# Mutations of an antibody Fv against a DUF1330 domain-containing protein

The antibody Fv covers a mostly helical surface of its target, a DUF1330 domain-containing protein from Gammaproteobacteria. Leucine, isoleucine, alanine and proline make much of this surface nonpolar, while glutamines, an aspartate and a lysine offer polar contacts. All structures and binding changes described here are computational predictions, and none has been confirmed by measurement.

Target sequence: MTLLPVFLHIESSPNLQESQAFQQYIGLAPQLMQQYGGVPIASYDVEEALDGGRSPKAFVVVSFPDREAIYAFFNDPAYQAIIPLRDKAFAHLRFFITSERI

Starting design: VH: EVQLVQSGAEVKKPGSSVKVSCKASGGSFSRHLISWVRQAPGQGLEWMGVILPIFDFTNYAQKFQGRVTITADESTSTAYMELSSLRSEDTAVYYCARVEPKHFSLAYWGQGTLVTVSS VL: NFMLTQPHSVSESPGKTVTISCTRSSGSIRSSSVQWYQQRPGSAPTTVIYENTKRPSGVPDRFSGSIDSSSNSASLTISGLKTEDEADYYCQSFDYSSFLLVFGGGTKLTVL

Co-folded model of the target and the binder:
């Protein structure tokens, strides 16, 4: 059971008007993810949206040991306290729990 | 259960500094925002700033920027507020309070510390 | 940055109902939770309402909170007033854009 990792997929666009909040958030949130076994495994810059729709600037994939670890990360009081920084730091931000397709 | 116990009353001269302590028990000190709020005699509550100890993250009200320093010692579960260049209008009761996540309420308050600034 | 405005004082007789308003100057009152604190002389504030409408354990159900989007305000309502309710009452909210806790100016409740 713990041998089947789950993933947190993150799509994001930084808010260029709020670079200080962005630097603060990206300096803090990965530390907390690591405490819950979160390990970044892929990071991509978006170059073009082929369908003409809304386009994030980046995709990041973070591996976690299970979905309970992801829930624990988002429920950590320290993470919740920096959500205002997060919301200021990004013009677009979405999180998805995923698993490998078998 | 969370408790916040503050240091005792102080009498200070104008131009000096004061450092008030706030010792927390019964909770995860490092992972919660600790807020400082003061109240001058007969006046309302005035927010001064916060610290998130695990990150040493601080934010101050503009009125106090440059005069207030909020710190924390995780090993003793104690937050500190230092106010410099004291004036008579800084005479107040100073409270610490723990900020609860998500809705940023002040659920737990210290007993208050009276700081009197007089010549 | 927004301000929270409260009446300076309100009064009412025992057994009656009083409502204390808390009006937000800019942005929606619904953008963040509103808390209400009771403070008696010489004591630290205590929470009577959090998350707009919720009561902590031990707070009587005659204390209630509400939000009115049309007036951009929150209200604390105290029914069945008792002399022990005589206190100062503060509303509080959070400014997410500035990372600031914001208090209203406070309301002195007198129970005649």
């Amino acid at each position: 059971m713990t041998l089947l990792p789950v993933f947190l997929h993150i799509e994001s666009s930084p808010n260029l008007q709020e670079s200080q909040a962005f630097q603060q958030y990206i300096g803090l949130a990965p530390q907390l993810m690591q405490q819950y076994g979160g390990v970044p495994i892929a990071s991509y810059d978006v170059e073009e949206a082929l369908d003409g729709g809304r386009s994030p600037k980046a995709f990041v994939v973070v591996s976690f040991p299970d979905r309970e670890a992801i829930y624990a990360f988002f429920n950590d009081p320290a993470y919740q306290a920096i959500i205002p920084l997060r919301d200021k730091a990004f013009a677009h931000l979405r999180f998805f729990i995923t698993s490998e397709r078998i | 259960e969370v408790q916040l116990v503050q240091s005792g009353a102080e009498v200070k001269k104008p131009g000096s500094s004061v450092k008030v302590s706030c010792k927390a028990s019964g909770g995860s000190f490092s992972r919660h925002l600790i807020s400082w709020v003061r109240q001058a005699p007969g006046q309302g509550l005035e927010w001064m700033g916060v610290i998130l100890p695990i990150f040493d993250f601080t934010n101050y009200a503009q009125k106090f920027q440059g005069r207030v320093t909020i710190t924390a010692d995780e090993s003793t579960s104690t937050a500190y507020m230092e106010l410099s260049s004291l004036r008579s209008e800084d005479t107040a009761v100073y409270y610490c309070a723990r900020v609860e996540p998500k809705h940023f309420s002040l659920a737990y308050w210290g007993q208050g510390t009276l700081v009197t600034v007089s010549s | 940055n927004f301000m929270l405005t409260q009446p300076h004082s309100v009064s009412e007789s025992p057994g009656k109902t009083v409502t204390i308003s808390c009006t937000r100057s800019s942005g929606s009152i619904r953008s963040s939770s509103v808390q209400w604190y009771q403070q008696r002389p010489g004591s630290a504030p205590t929470t009577v309402i959090y998350e707009n409408t919720k009561r902590p354990s031990g707070v009587p159900d005659r204390f209630s909170g509400s939000i009115d989007s049309s007036s951009n305000s929150a209200s604390l309502t105290i029914s069945g007033l008792k002399t022990e309710d005589e206190a100062d009452y503060y509303c509080q909210s959070f400014d997410y854009s500035s990372f600031l806790l914001v208090f209203g100016g406070g309301t002195k409740l007198t129970v005649l």

Binder residues are marked VH (heavy chain) or VL (light chain), and unmarked residues belong to the target. Numbering is sequential along each chain and follows no antibody scheme.

## Trial 1: VH R31E/VH F104M

In the starting design, VH R31 in CDR-H1 forms a salt bridge with D76 and a hydrogen bond with Q35. It also rests against A78, with a hydrogen bond between their backbones. VH F104 in CDR-H3 lies against P84. The predicted effect of the pair on binding, judged against the starting design, is a large reduction. The variant cannot be placed reliably on the target. Glutamate would turn the attraction to D76 into repulsion, a plausible cause, although the methionine may contribute.

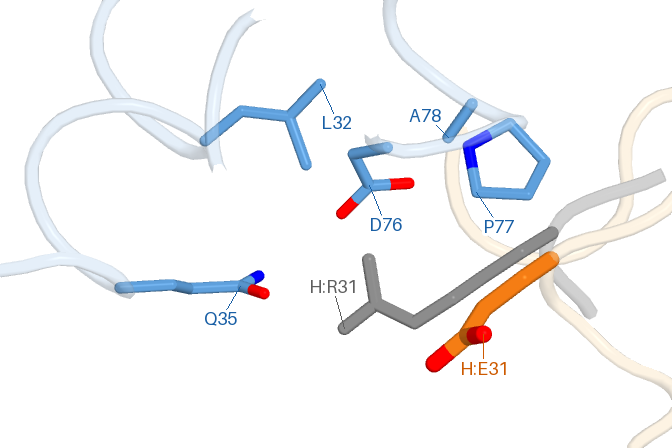
VH R31E is overlaid on the earlier pose near Q35, D76 and A78, with the old side chain gray, the new one orange and target residues blue. In every panel, a dashed line is a polar contact in that particular model; a bond that most other predictions lack is treated as absent in the text.

## Trial 2: VH F104N/VL F99M

Both phenylalanines touch P84, and VL F99 in CDR-L3 also reaches L85. Relative to the starting design, the variant is expected to bind far worse. Its position on the target is uncertain, but removing two rings probably strips nonpolar cover from the proline.

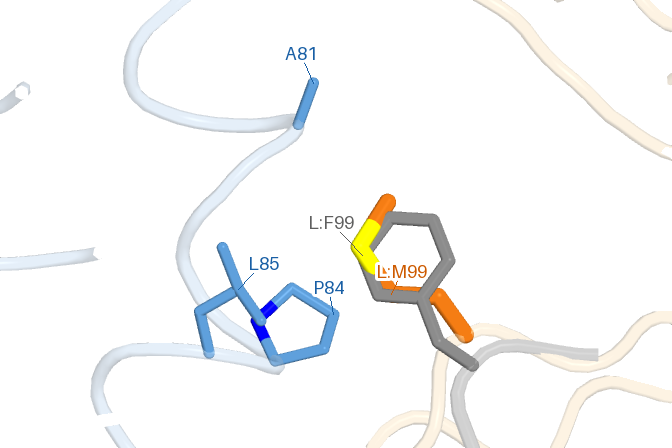
VL F99M is overlaid on the earlier pose near A81, P84 and L85.

## Trial 3: VH F55T/VL F94Y

VH F55 in CDR-H2 sits against L28, L32 and I82, while VL F94 in CDR-L3 meets P84. With these mutations, the Fv is predicted to bind much less readily. No dependable complex emerges. Threonine may be too short and polar for the aliphatic patch, though its effect cannot be separated from that of the tyrosine.

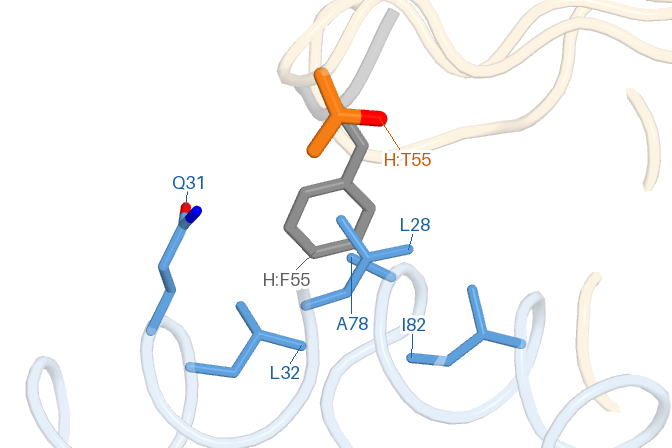
VH F55T is overlaid on the earlier pose near L28, L32 and I82.

## Trial 4: VH F57Y

VH F57 in CDR-H2 contacts L85. The computed effect of the mutation, judged against the starting design, is a reduction in binding. The new contacts are uncertain. Tyrosine adds only a hydroxyl, which may be costly to bury beside a leucine.

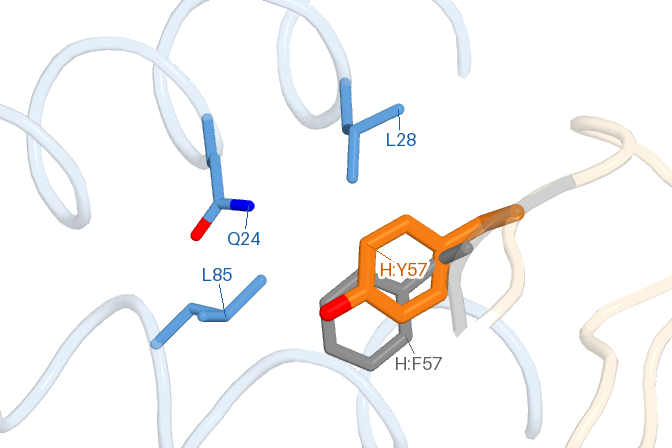
VH F57Y is shown with Q24, L28 and L85.

## Trial 5: VH F104L/VL F94R

The two original rings, one from each chain, both rest on P84. Relative to the starting design, this pair is predicted to bind far worse. Its binding geometry is unresolved. Proline stacks well against aromatic faces, so losing both rings may be costly, as may placing a charge in their nonpolar surroundings.

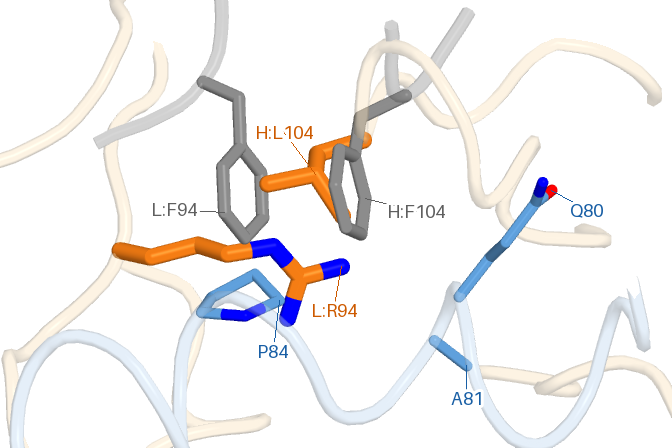
VH F104L/VL F94R is shown with Q80, A81 and P84.

## Trial 6: VH F57D

Aspartate replaces the VH F57 ring that touches L85. The Fv is now expected to bind much less readily, and it has no reliable placement. Aspartate both removes nonpolar surface and adds charge, which may explain why it fares worse than tyrosine.

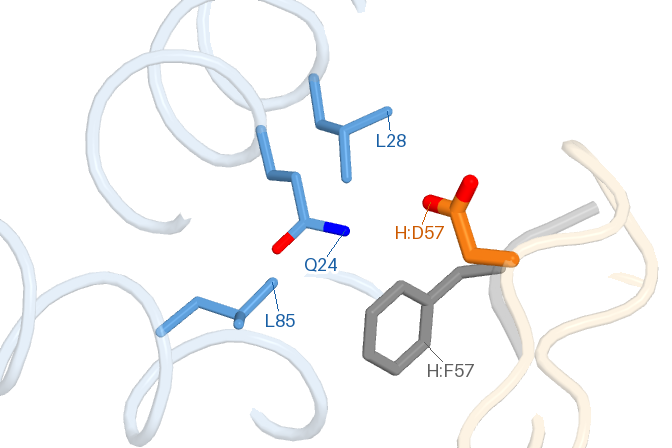
VH F57D is overlaid on the earlier pose near Q24, L28 and L85.

## Trial 7: VH F57L/VH P101L

VH F57 meets L85, and VH P101 in CDR-H3 lies against P77 and Q80. The predicted effect, judged against the starting design, is a large loss of binding. The new contacts cannot be assigned. Both sites stay nonpolar, so shape may be the issue, through loss of the flat ring or of proline's restraint on the loop.

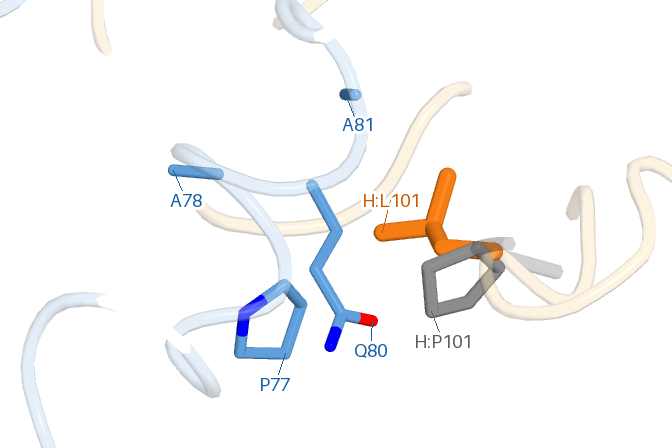
VH P101L is shown with P77, A78, Q80 and A81.

## Trial 8: VH L33A

VH L33 in CDR-H1 touches A81. Relative to the starting design, the alanine variant is computed to bind far worse. It yields no trustworthy complex. Because A81 offers only a methyl group, the binder probably needs a longer side chain to fill the space between the proteins.

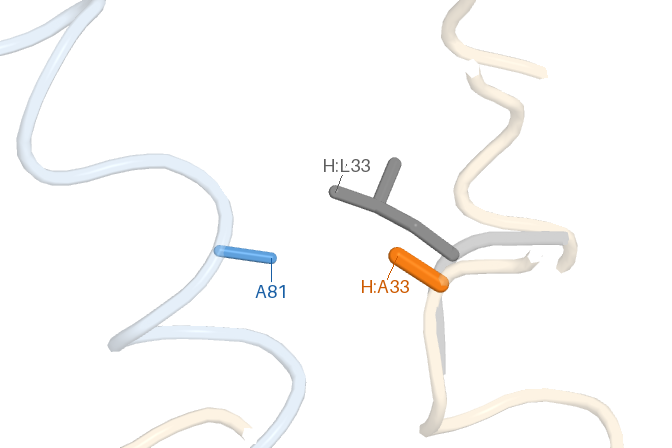
VH L33A is shown with A81.

## Trial 9: VH P53A

VH P53 in CDR-H2 makes no consistent contact with the target. With alanine here, the Fv is predicted to bind about as before, and the mutation is not kept. Alanine likewise has no lasting contact, and the loop apparently does not depend on this proline.

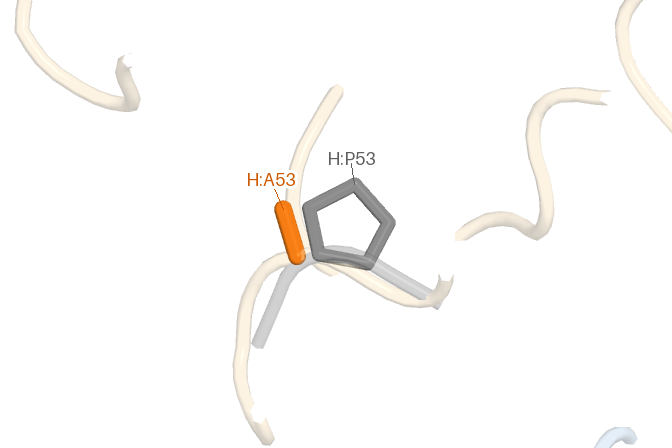
VH P53A is shown with no target residue close enough to draw.

## Trial 10: VH H32E/VH I54K

VH H32 in CDR-H1 rests on P77, while VH I54 in CDR-H2 only grazes L32, Q35 and A78. The modelled effect, judged against the starting design, is a large reduction in binding. The arrangement of the complex is uncertain. Either charge could be responsible, since glutamate may be repelled by nearby D76 and lysine would face a partly nonpolar surface.

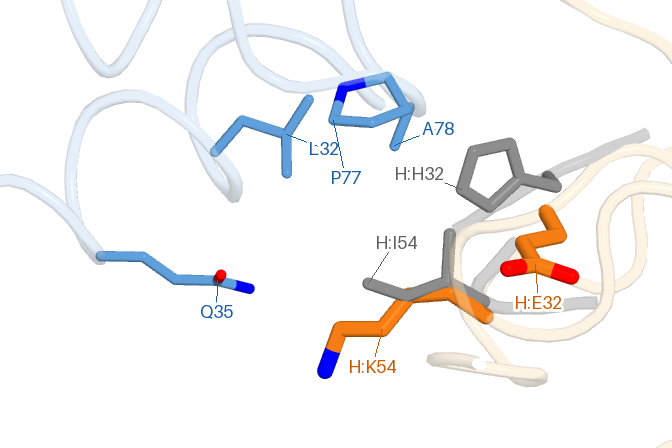
VH H32E/VH I54K is overlaid on the earlier pose near L32, Q35, P77 and A78.

## Trial 11: VH F55W/VL F94L

VH F55 covers L28, L32 and I82, and VL F94 touches P84. Relative to the starting design, the pair is expected to bind far worse. It cannot be positioned with confidence. Tryptophan may crowd the aliphatic patch, leucine may cover P84 less well than a ring, or both.

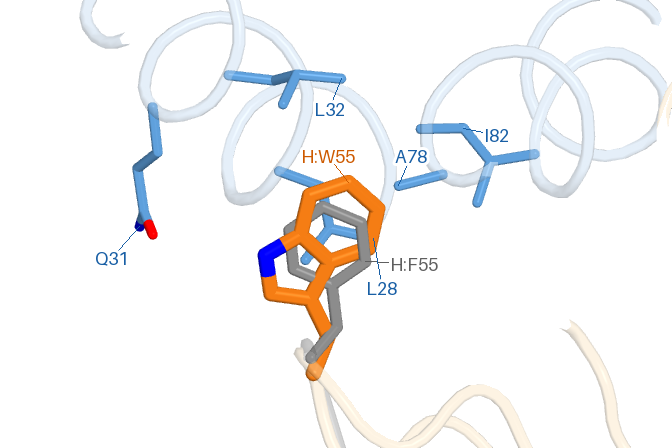
VH F55W is shown with L28, Q31, L32 and I82.

## Trial 12: VH L52V

VH L52 in CDR-H2 lies against A81. With valine here, the Fv is predicted to bind much less readily. No clear pose results. Valine is one carbon shorter and branches next to the backbone, so it may fall short of the target helix or disturb its own loop.

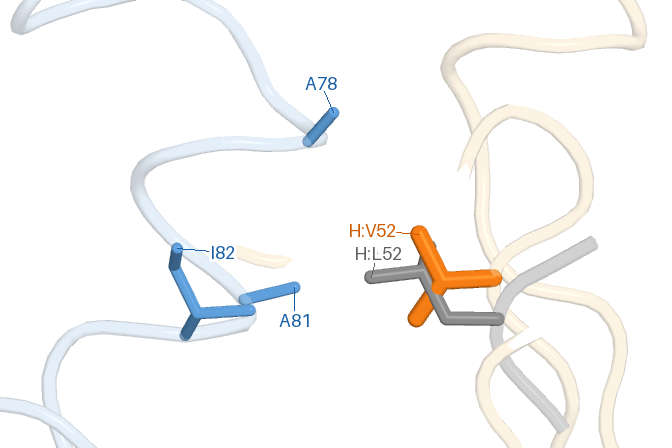
VH L52V is shown with A78, A81 and I82.

## Trial 13: VH L33I

VH L33, which contacts A81, is exchanged for its isomer. The computed effect, judged against the starting design, is a large reduction in binding. The contacts are again uncertain. Since size and polarity hardly change, the likely difficulty is isoleucine's branch beside the backbone.

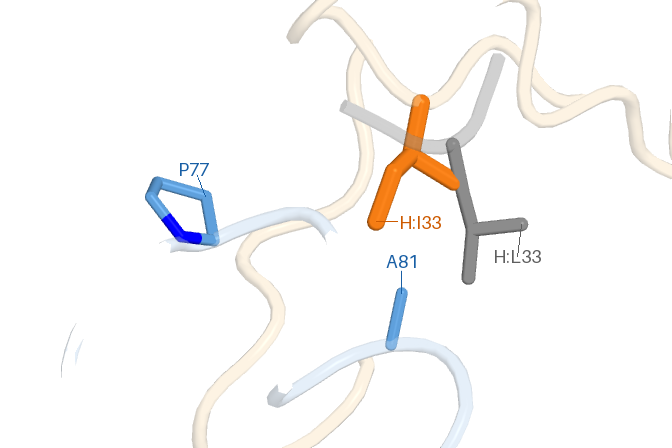
VH L33I is overlaid on the earlier pose near P77 and A81.

## Trial 14: VH H32Y/VH F55L

VH H32 touches P77, and VH F55 touches L28, L32 and I82. Relative to the starting design, the pair is predicted to bind far better, and it is carried forward as the best design so far.

VH Y32 keeps the contact with P77, while VH L55 retains the whole aliphatic patch and adds Q31. Elsewhere, VH F57 gains L28, VH P101 gains A81, and VH L52 loses A81. Tyrosine may offer the proline a broader face, and leucine may nest among the target's branched side chains better than a rigid ring. Neither mutation is tested alone, so the gain belongs to the pair.

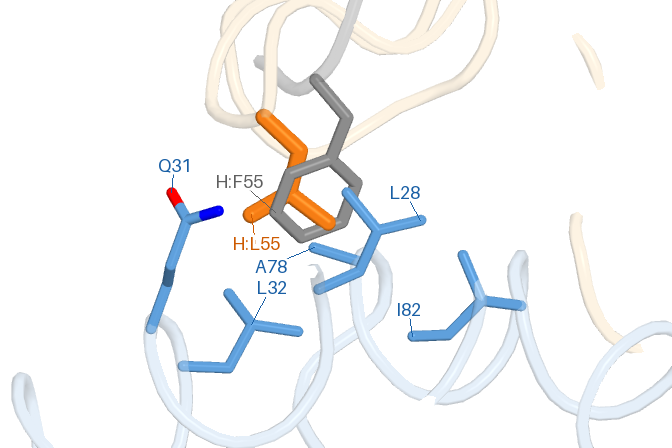
VH F55L is shown with L28, Q31, L32 and I82.

## Trial 15: VH L33W

In the best design so far, VH L33 still touches A81. With tryptophan here, the Fv is expected to bind about as before, and the mutation is not kept.

The pose shifts, with VH W33 reaching L28 and hydrogen bonding to the A78 backbone. VH R31 trades its hydrogen bond with Q35 for one with Y36 and no longer rests against A78. VH I54 gains Q35 and VL Y96 gains L85, but VH L55 loses L28. These gains and losses appear to cancel.

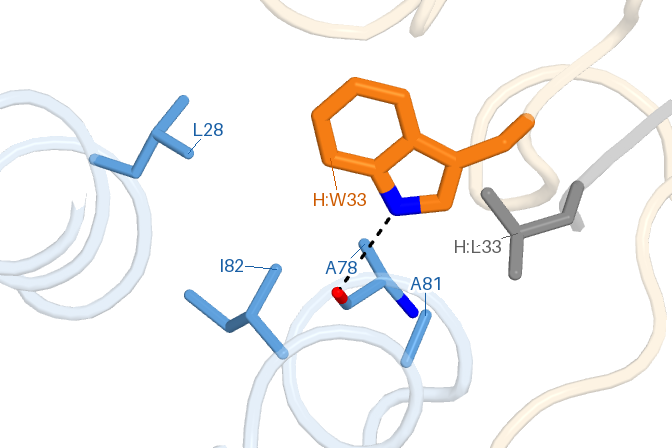
VH L33W is shown with L28, A78, A81 and I82.

## Trial 16: VH L55V

VH L55 contacts L28, Q31, L32 and I82. The predicted effect of valine, judged against the best design so far, is a reduction in binding, so leucine stays. Valine loses I82 while keeping the other partners, and VH R31 loses its packing against A78. The shorter side chain probably cannot span the patch from L28 to I82.

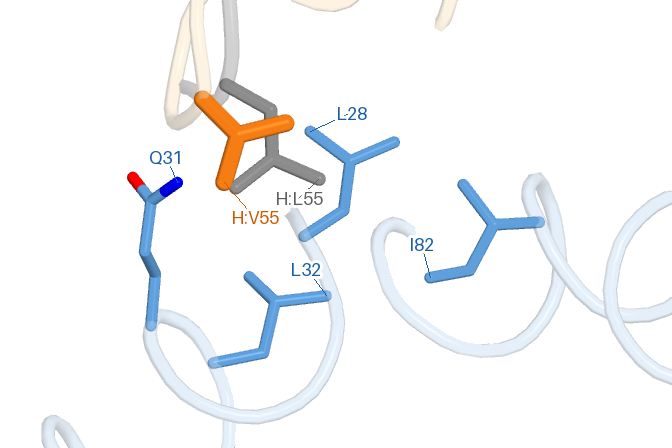
VH L55V is shown with L28, Q31, L32 and I82.

## Trial 17: VL Y96K

VL Y96 in CDR-L3 rests against P84. Relative to the best design so far, the lysine variant is predicted to bind better, and the mutation is carried forward. VL K96 only brushes P84 and gains no partner, so the contacts do not explain the improvement. They do suggest that this particular ring is dispensable.

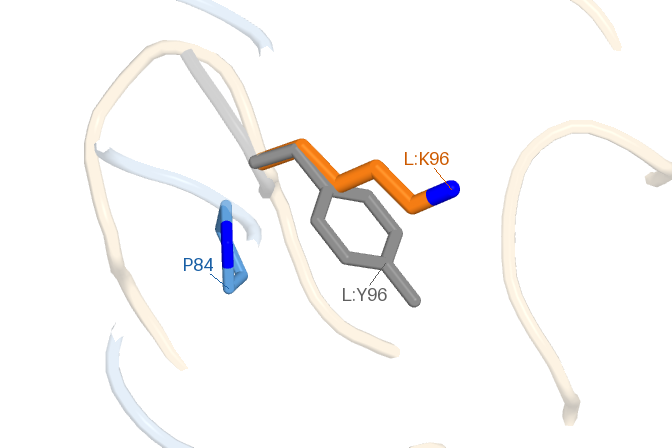
VL Y96K is shown with P84.

## Trial 18: VH Y32G/VL F94Q

VH Y32 lies against P77, and VL F94 against P84. With both replaced, the Fv is predicted to bind much less readily than the best design so far, and neither mutation is kept. No reliable complex is obtained. Each mutation takes a ring away from a target proline, and glycine may also loosen CDR-H1, so either could account for the loss.

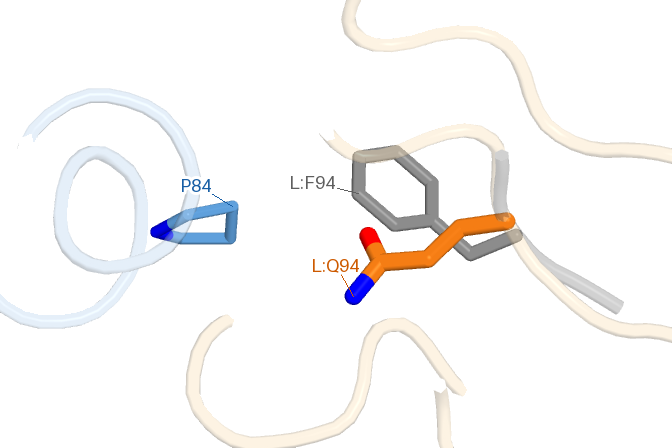
VL F94Q is shown with P84.

## The design with VH H32Y/VH F55L/VL Y96K

The best design overall carries VH H32Y/VH F55L/VL Y96K. It is predicted to bind far better than the starting design, and its interface is modelled with confidence.

Final design: VH: EVQLVQSGAEVKKPGSSVKVSCKASGGSFSRYLISWVRQAPGQGLEWMGVILPILDFTNYAQKFQGRVTITADESTSTAYMELSSLRSEDTAVYYCARVEPKHFSLAYWGQGTLVTVSS VL: NFMLTQPHSVSESPGKTVTISCTRSSGSIRSSSVQWYQQRPGSAPTTVIYENTKRPSGVPDRFSGSIDSSSNSASLTISGLKTEDEADYYCQSFDKSSFLLVFGGGTKLTVL

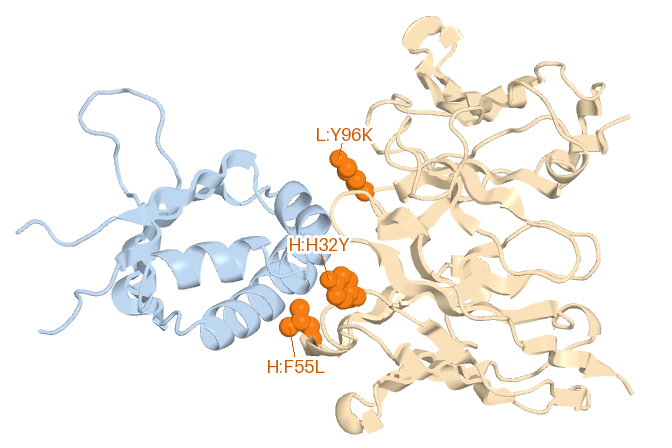
The whole final complex is shown with the target pale blue, the binder pale orange and the side chains that differ from the start as orange spheres.

## What the target wants from a binder

The predictions favor closely fitted nonpolar side chains across the target's helices. For the patch of L28, L32 and I82, they favor leucine at VH 55. Valine does worse there, and threonine and tryptophan appear only in strongly disfavored pairs. Phenylalanine at VH 57, which spans L28 and L85, is preferred to tyrosine and especially to aspartate. The small A81 and A78 are met in the final design by leucines at VH 33 and VH 52, respectively. Tryptophan is tolerated at VH 33, without a predicted gain.

The target's prolines appear to suit aromatic partners, with VH Y32 on P77 and VH F104, VL F94 and VL F99 around P84, although this evidence comes entirely from paired mutations. VL 96 is the exception, where lysine is favored over tyrosine. The favored design also retains VH R31 against D76 and Q35, VH P101 and VH K102 against Q80, and a backbone hydrogen bond between VL S97 and K88.

The predictions argue against shortening the leucines at VH 33, VH 52 and VH 55 or moving their branch next to the backbone, and against adding polarity at VH 57. With less certainty about the individual residues, they also disfavor acidic side chains near D76 and the removal of the remaining rings around P84.